Side-chain replacements in a nanobody against a Chloroflexota cupin

A proline in a loop near the N-terminus marked the site on the target, a cupin domain-containing protein from Chloroflexota. All structures and changes in binding described here were computational predictions, unconfirmed by measurement.

Target sequence: MTTFKYAQLPVTEVSPDMRRRLVHTDHIMLVIVDLDGPSTAVPLHQHPHEQISYIVEGEVNFVIGDGAERAVDRVGPGDAVVVPPDAPHTVEVLTESARVIDCFYPIREDFL

Starting nanobody: EVQLVESGGGLVQAGGSLRLSCVASGITISNLNLAWYRQPPGNERDWVATIFGDSIGYADSVKGRFTVSRDNAKNTLYLQMNSLEPEDTATYYCWDQKHYIWGQGTLVTVSS

Predicted complex (target, then binder):
């Protein structure tokens, strides 16, 4: 059994508005993202990894797709979003801060 | 076999400086997500600093005083500790996020 306390996880400052903590197994990664807002500072991005996002704190517009295929849902604490592989996505933070958990399969090797 | 070996600890007066080294073997540390931790006597192990590519993070208690860096040619991670305070007394460990490997630690004692 390996336990990671939140306060003891290393913090990667991805940008002034975005901090990342993570844990993983060989196949599954859980990423805790702390975002400052209100902001649209998270760039639109995509990856082949399957993703589920879970909102812990704050409210965001979760954006999937681009152009004519763009869809937006407003989500808050307790809500989850399924992001298909290779779907462009981002979030727009509506509150002073937000915390989002992203689950990935397979692991994001680019974060290790 | 991946190993991390810390060195450079010792006794120093408050206001002094030390540089810790963590030499890696069995892996190449370039582009790895690496961290320094410390464990004060009788306490839990606390995160200190993270380096991952160009992204660097510090715990609030050490910001402005500690600098993490690496030398890829020497396969070595460094922690430069300046303006040391008695509260910095701890065993310092380096940690590899990808393989979940700890070093054996190096003791730093800061006297008042």
């Amino acid at each position: 059994m390996t336990t990671f306390k939140y306060a003891q996880l290393p913090v990667t400052e991805v940008s002034p508005d975005m901090r990342r903590r993570l844990v993983h197994t060989d196949h599954i990664m859980l990423v805790i993202v702390d975002l400052d807002g209100p902001s649209t500072a998270v760039p639109l991005h995509q990856h082949p990894h399957e993703q589920i996002s879970y909102i812990v704190e704050g409210e965001v517009n979760f954006v999937i797709g681009d152009g004519a295929e763009r869809a937006v849902d407003r989500v808050g604490p307790g809500d989850a979003v399924v992001v298909p592989p290779d779907a462009p996505h981002t979030v727009e933070v509506l509150t002073e801060s937000a915390r989002v958990i992203d689950c990935f399969y397979p692991i994001r090797e680019d974060f290790l | 076999e991946v190993q991390l070996v810390e060195s450079g600890g010792g006794l120093v007066q408050a206001g002094g400086s030390l540089r810790l080294s963590c030499v890696a073997s069995g892996i190449t540390i370039s582009n790895l997500n690496l961290a320094w931790y410390r464990q004060p006597p009788g306490n839990e192990r606390d995160w200190v600093a993270t380096i991952f590519g160009d992204s660097i993070g510090y715990a609030d208690s050490v910001k402005g005083r500690f600098t993490v860096s690496r030398d890829n040619a020497k396969n070595t991670l460094y922690l430069q500790m300046n303006s040391l305070e008695p509260e910095d007394t701890a065993t310092y460990y380096c940690w590899d996020q990808k393989h979940y490997i700890w070093g054996q630690g190096t003791l730093v004692t800061v006297s008042s």

Residues were numbered sequentially along each chain, without an antibody numbering scheme. That proline, target Pro10, was surrounded by binder Ala35, Tyr37, Trp47, Thr50 and Trp95. The nanobody's framework hydrogen-bonded to target Gln8, its CDR3 reached Phe4, Leu22 and His24, and its CDR1 and CDR2 met the C-terminal Phe111 and Leu112. Each candidate carried replacements in the best binder so far, termed the template, and was compared with it.

The first candidate combined L32R and N33P in CDR1 with G57S in CDR2. Asn33 had hydrogen-bonded to the backbone of target Phe111 and packed against Leu112, while Leu32 and Gly57 grazed target Leu112 and Val11, respectively. It ranked lower and had no reliable pose. Proline cannot donate a hydrogen bond and restricts the backbone, so it may have loosened the hold on the target's C-terminus.

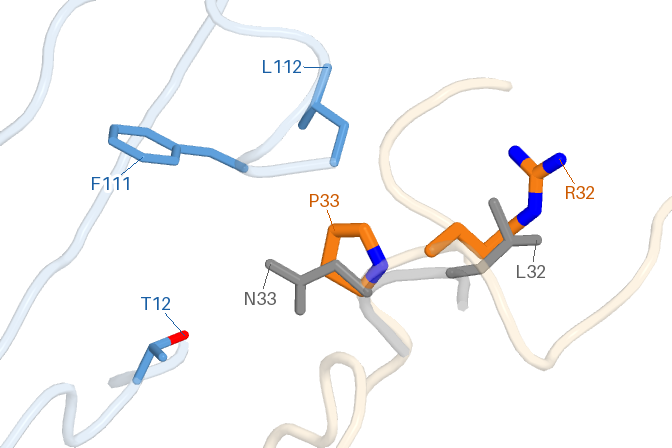
N33P and L32R overlaid on the template's pose near Thr12, Phe111 and Leu112, with old side chains gray, new ones orange and target residues blue. Only one of the repeated predictions is pictured each time, with dashes for its possible hydrogen bonds; the discussion ignores those that don't recur across predictions.

I56H replaced a CDR2 isoleucine that had only brushed target Glu13. The candidate was predicted to bind more tightly and became the template. His56 formed a backbone-to-backbone hydrogen bond with Glu13, and binder Asn33 gained another with target Leu112. Since neither used the imidazole, the benefit probably came from how the loop settled.

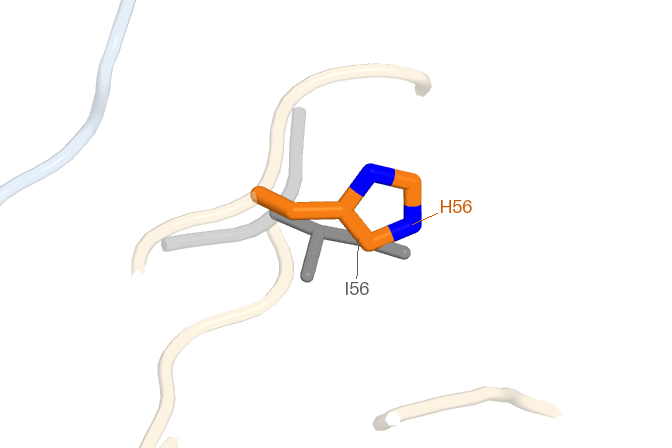
I56H, with no target residue close enough to be drawn.

F52W and G57D altered CDR2, where Phe52 had rested on target Phe111 and Leu112 and Gly57 lay beside Val11. Predicted binding was much weaker, and the pose was uncertain. The indole may have been too bulky, or the carboxylate unwelcome near the acidic target Glu13.

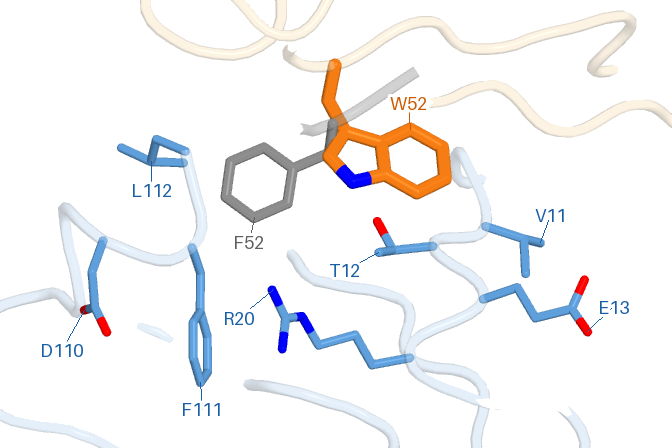
F52W among target Val11, Thr12, Glu13, Phe111 and Leu112.

S30G, S55G and H56T followed. Ser30, in CDR1, had no lasting contact, Ser55 skimmed target Thr12 through Val14, and His56 held the backbone bond to Glu13. This candidate ranked higher and took over as template. None of the new residues touched the target consistently, but binder Phe52 now packed on Thr12. The contacts did not readily explain the gain, although a more flexible CDR2 may have let the ring reposition.

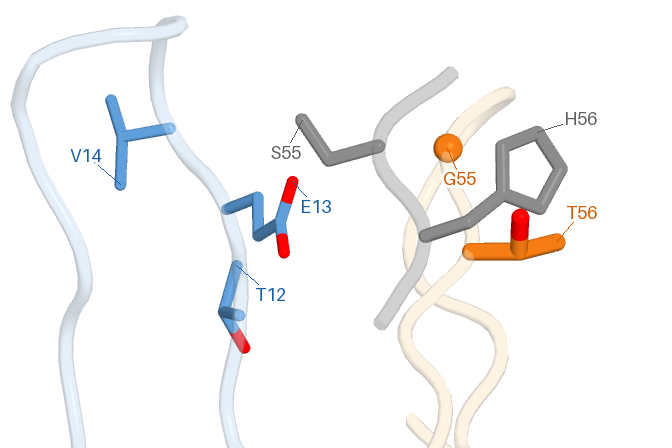
H56T and S55G beside target Thr12, Glu13 and Val14.

Another candidate carried N33W, A35V and Y100L. Asn33 had bonded to target Phe111, Ala35 lightly touched Pro10, and Tyr100 of CDR3 packed on Phe4 and His24 while hydrogen-bonding to the His24 backbone. It ranked far lower, with no dependable pose. Hydrophobic residues had displaced polar contacts at both ends of the site, a plausible cause.

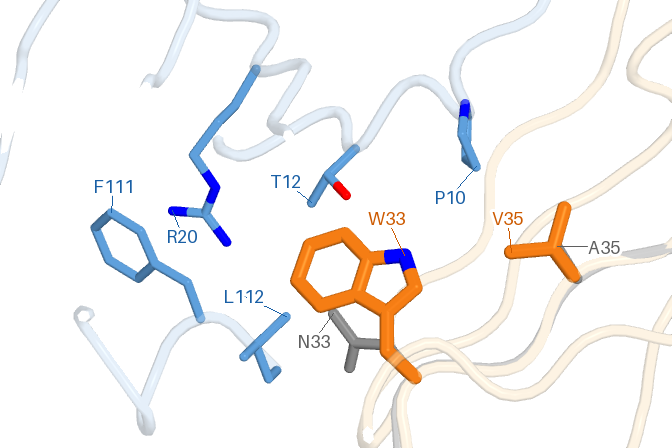
N33W and A35V superimposed on the template's pose near target Pro10, Phe111 and Leu112.

N31S and L32A shortened neighboring CDR1 side chains, each in marginal contact with target Leu112. The pair was predicted to bind more weakly. Ser31 and Ala32 kept the same glancing contact, which left the loss unexplained; the original residues may have supported the loop's shape.

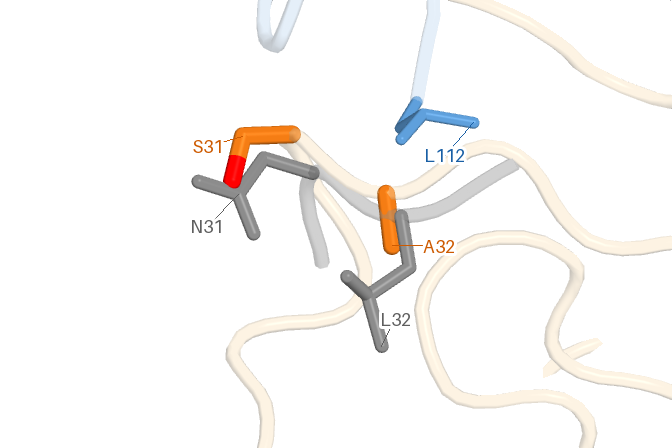
N31S and L32A next to target Leu112.

N33V was paired with Q97Y. Asn33 had held target Phe111 and Leu112, while Gln97, in CDR3, lay against Leu22 and hydrogen-bonded through its backbone to His24. The ranking fell steeply, and no binding mode could be assigned with confidence. Valine lacked the hydrogen-bonding amide, and a rigid ring may have fitted poorly where glutamine could bend.

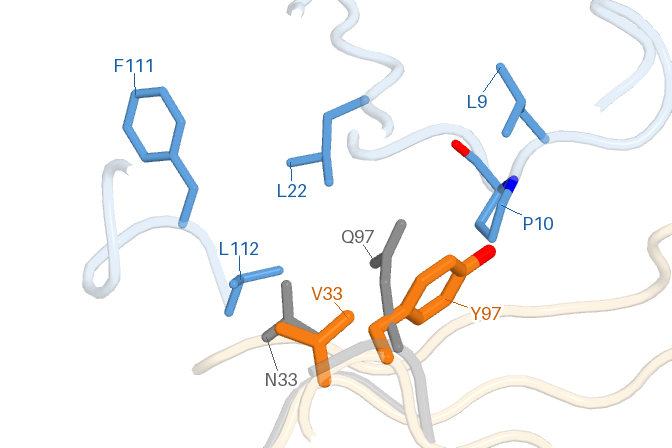
Q97Y and N33V placed on the template's pose near target Leu22, Phe111 and Leu112.

F52Y and G57N returned to CDR2, where Phe52 now packed on target Thr12 and Glu13 and Gly57 scarcely met Val11. This candidate was predicted to bind much more tightly and became the template. Tyr52 kept the packing on Thr12 and hydrogen-bonded to the Glu13 backbone, while Asn57 bonded to the Val11 backbone. The added hydroxyl and amide apparently satisfied exposed main-chain groups along this stretch of the target, though their separate contributions were unresolved.

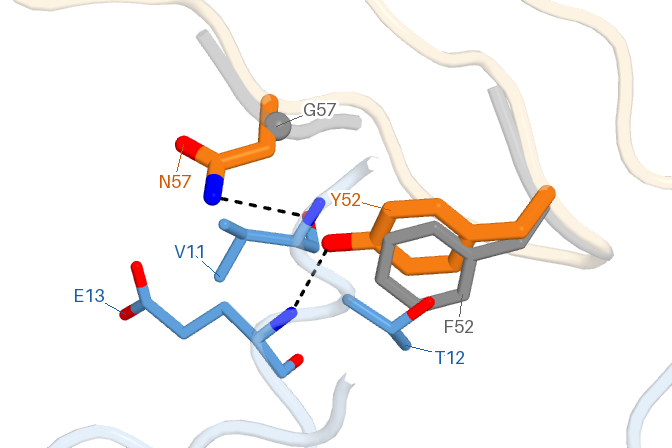
F52Y and G57N alongside target Val11, Thr12 and Glu13.

Y52K, N57L and Y100D replaced the residues bonded to the backbones of target Glu13, Val11 and His24, respectively. The candidate ranked far below the template and lacked a credible pose. Leucine had no polar group to offer, and neither charged residue was likely to reproduce the flat packing surface of tyrosine.

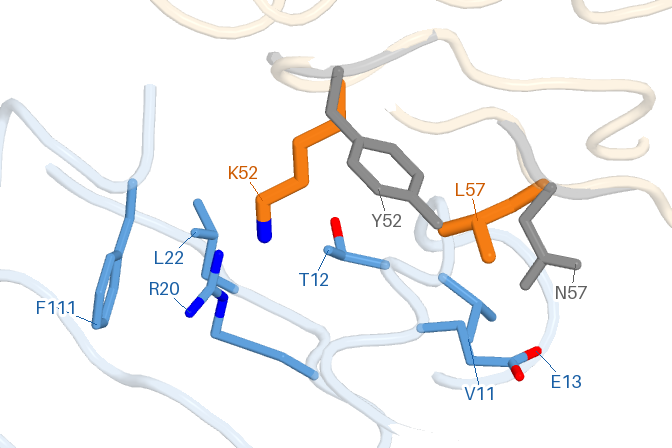
Y52K and N57L overlaid on the template's pose near target Val11, Thr12 and Glu13.

A35Q, N57G and Y100E changed the alanine bordering target Pro10, the asparagine bonded to Val11 and the tyrosine lying on Phe4 and His24. Much weaker binding was predicted, with the placement in doubt. Earlier templates had docked with Gly57, so crowding by Gln35 or loss of the Tyr100 ring seemed likelier to have unsettled the pose.

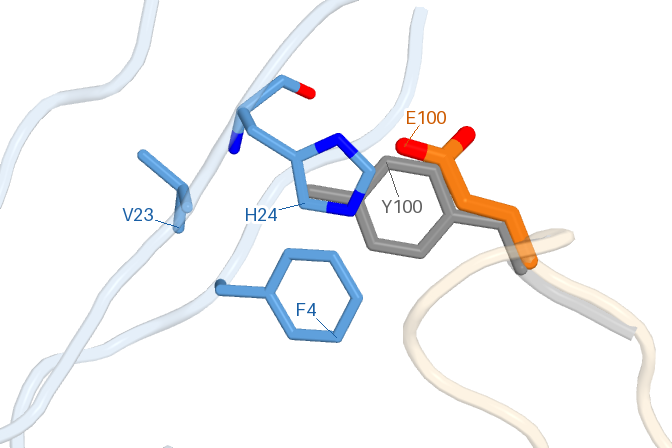
Y100E superimposed on the template's pose beside target Phe4, Val23 and His24.

In the next candidate, L32I, A35W and Y52E replaced light contacts with target Leu112 and Pro10 and the ring on Thr12. It ranked much lower, and its orientation was unresolved. Tryptophan probably overfilled the space beside Pro10, and Glu52 would have brought negative charge close to target Glu13.

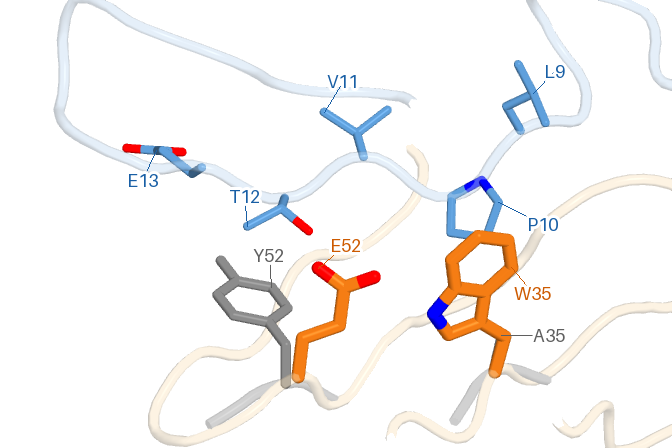
Y52E and A35W placed on the template's pose along target Leu9 through Glu13.

N57M and Q97F exchanged amides for hydrophobic side chains. Asn57 had bonded to target Val11, and Gln97 had packed on Leu22 and Leu112 with its backbone bonded to His24. Predicted binding weakened sharply, and no trustworthy pose emerged. Methionine could not donate the bond to Val11, and phenylalanine, like tyrosine before it, may have been too bulky at position 97.

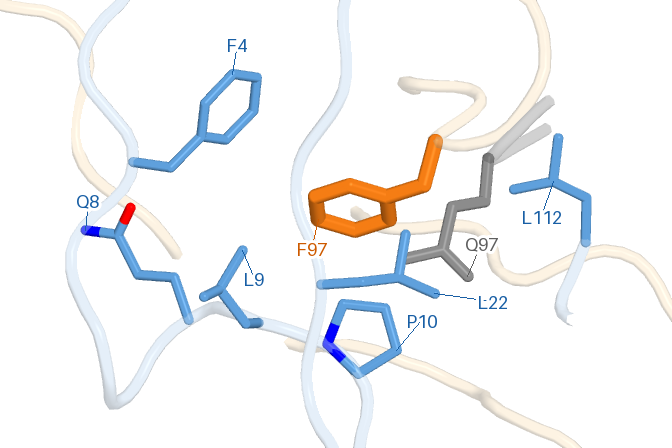
Q97F among target Phe4, Leu9, Pro10, Leu22 and Leu112.

Y52T and Y100N put small polar residues in place of the tyrosines on target Thr12 and on Phe4 and His24. The result ranked far lower and could not be placed reliably. Both could still form hydrogen bonds, but presumably lacked the reach and packing area of the rings.

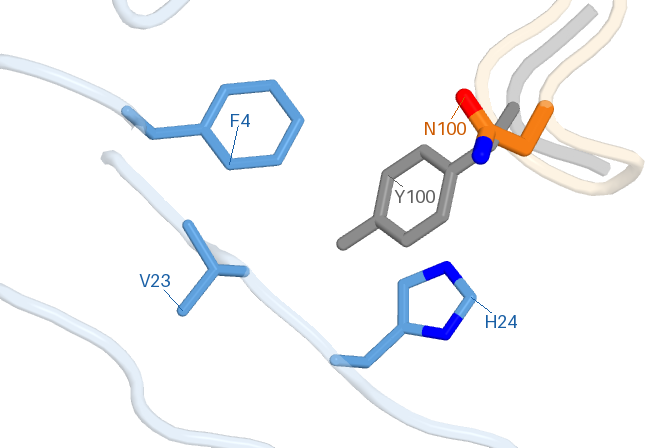
Y100N near target Phe4, Val23 and His24.

N57Y accompanied W95M, which replaced the CDR3 indole resting on target Phe4 and Pro10; Asn57 had bonded to Val11. This candidate was expected to bind far more weakly, with an uncertain pose. Methionine offered no aromatic face for the proline, and tyrosine may have been too long to make the asparagine's bond.

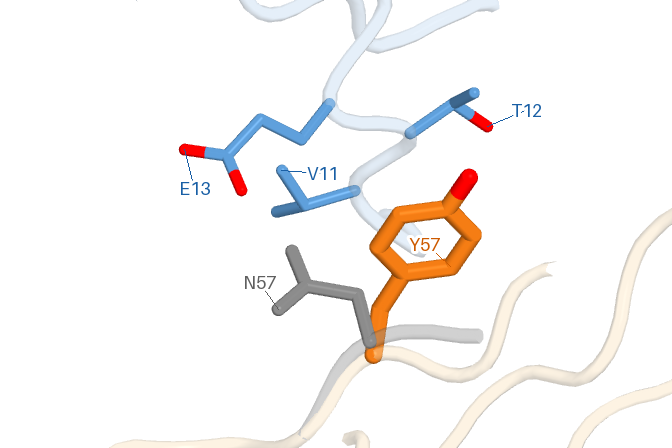
N57Y beside target Val11, Thr12 and Glu13.

Y52H and Y100E again changed the tyrosines bonded to the backbones of target Glu13 and His24. A large drop in rank followed, without a convincing pose. Histidine, though aromatic and polar, may have fallen short of Glu13, and glutamate was probably a poor partner for target Phe4.

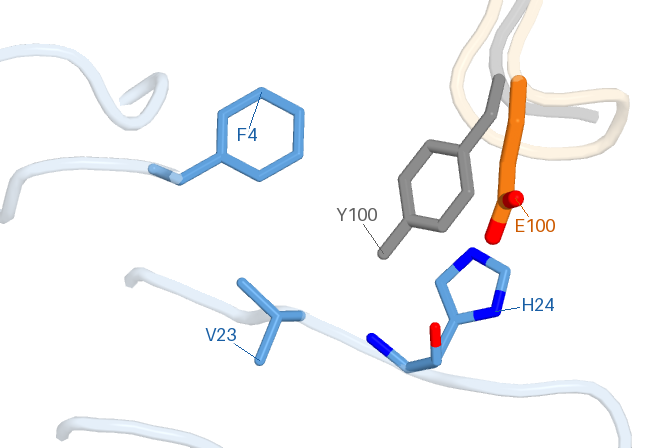
Y100E overlaid on the template's pose near target Phe4, Val23 and His24.

Y52F and Y100F removed only the hydroxyls from the tyrosines that had bonded to target Glu13 and His24. The candidate was predicted to bind much more weakly and had no well-defined pose. With both rings retained, this suggested that at least one hydroxyl mattered. Phe52 had docked in earlier templates, which pointed tentatively to Tyr100.

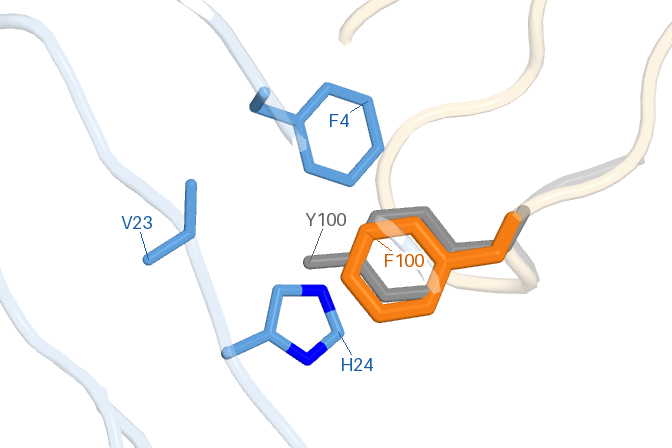
Y100F facing target Phe4, Val23 and His24.

T50G and Y52F removed a CDR2 side chain packed on target Pro10 and the hydroxyl directed at Glu13. The design ranked far lower, its position on the target unclear. Glycine probably left a gap beside the proline, adding to the loss of the hydrogen bond.

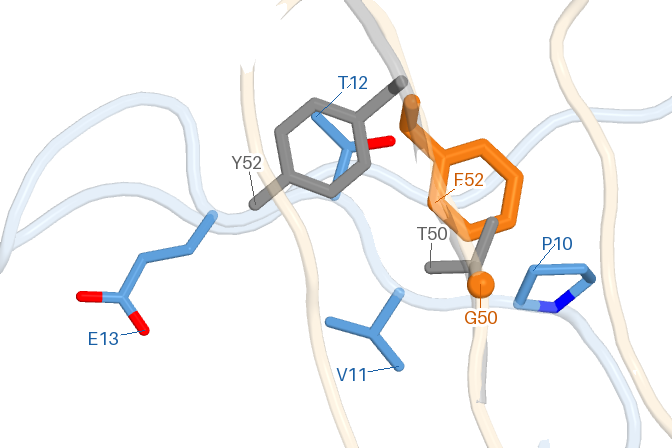
Y52F and T50G superimposed on the template's pose along target Pro10 through Glu13.

Y52F, Q97F and Y100F placed phenylalanine at positions that had contacted target Glu13, Leu22 and His24, respectively. Far weaker binding was predicted, again without a secure pose. The tyrosine pair had already fared badly, so little could be learned about Phe97 beyond its failure to compensate.

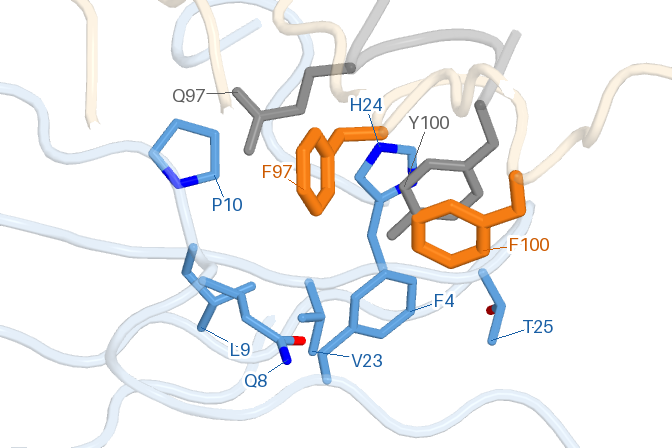
Q97F and Y100F near target Phe4, Leu9, Pro10 and His24.

N33W and Y52T replaced the asparagine bonded to target Phe111 and Leu112 and the tyrosine on Thr12 and Glu13. This candidate ranked much lower and yielded no reliable pose. Tryptophan may have crowded the target's C-terminus, while threonine was probably too short to stand in for tyrosine.

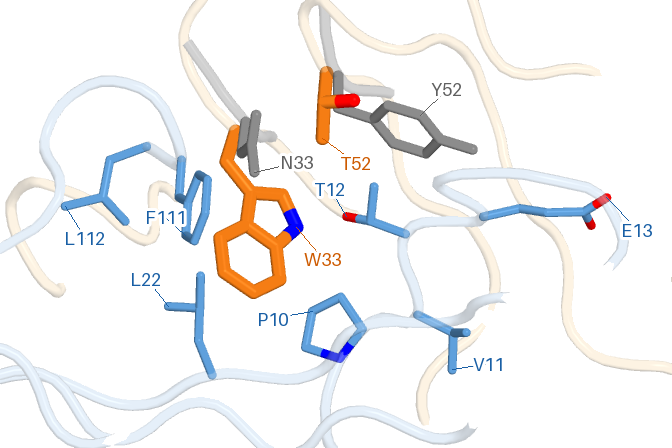
N33W and Y52T placed on the template's pose near target Thr12, Glu13, Phe111 and Leu112.

The best design overall was the template established by F52Y and G57N, which also carried S30G, S55G and threonine at position 56, reached through I56H and H56T. It ranked far above the starting nanobody, and its interface was modelled with confidence.

Final nanobody: EVQLVESGGGLVQAGGSLRLSCVASGITIGNLNLAWYRQPPGNERDWVATIYGDGTNYADSVKGRFTVSRDNAKNTLYLQMNSLEPEDTATYYCWDQKHYIWGQGTLVTVSS

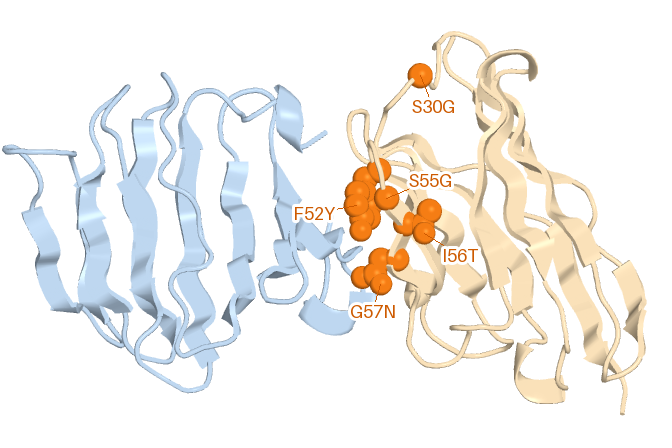
The final complex, with the target pale blue, the binder pale orange and side chains that differ from the start as orange spheres.

The predictions favored a binder that enclosed target Pro10 with Tyr37, Trp47, Thr50 and Trp95, kept a small residue at position 35, and hydrogen-bonded to the target's backbone around this core. Tyrosines suited positions 52 and 100, where a ring could pack and a hydroxyl could reach target Glu13 or His24. Asparagines suited positions 33 and 57, opposite target Phe111 and Val11, and a flexible glutamine at 97 fitted against Leu22 and Leu112. At the periphery, binder Glu44 and Lys98 formed salt bridges with target Lys5 and Glu109, and binder Tyr37, Glu44 and Arg45 bonded to Gln8.

The predictions disfavored bulky residues at positions 33, 35 and 97, hydrophobic or acidic ones at 57, smaller side chains at 50 and 95, and shortening 31 and 32 together. They also disfavored giving up either tyrosine, even for phenylalanine. Because these replacements were all made in combination, each preference remained an inference.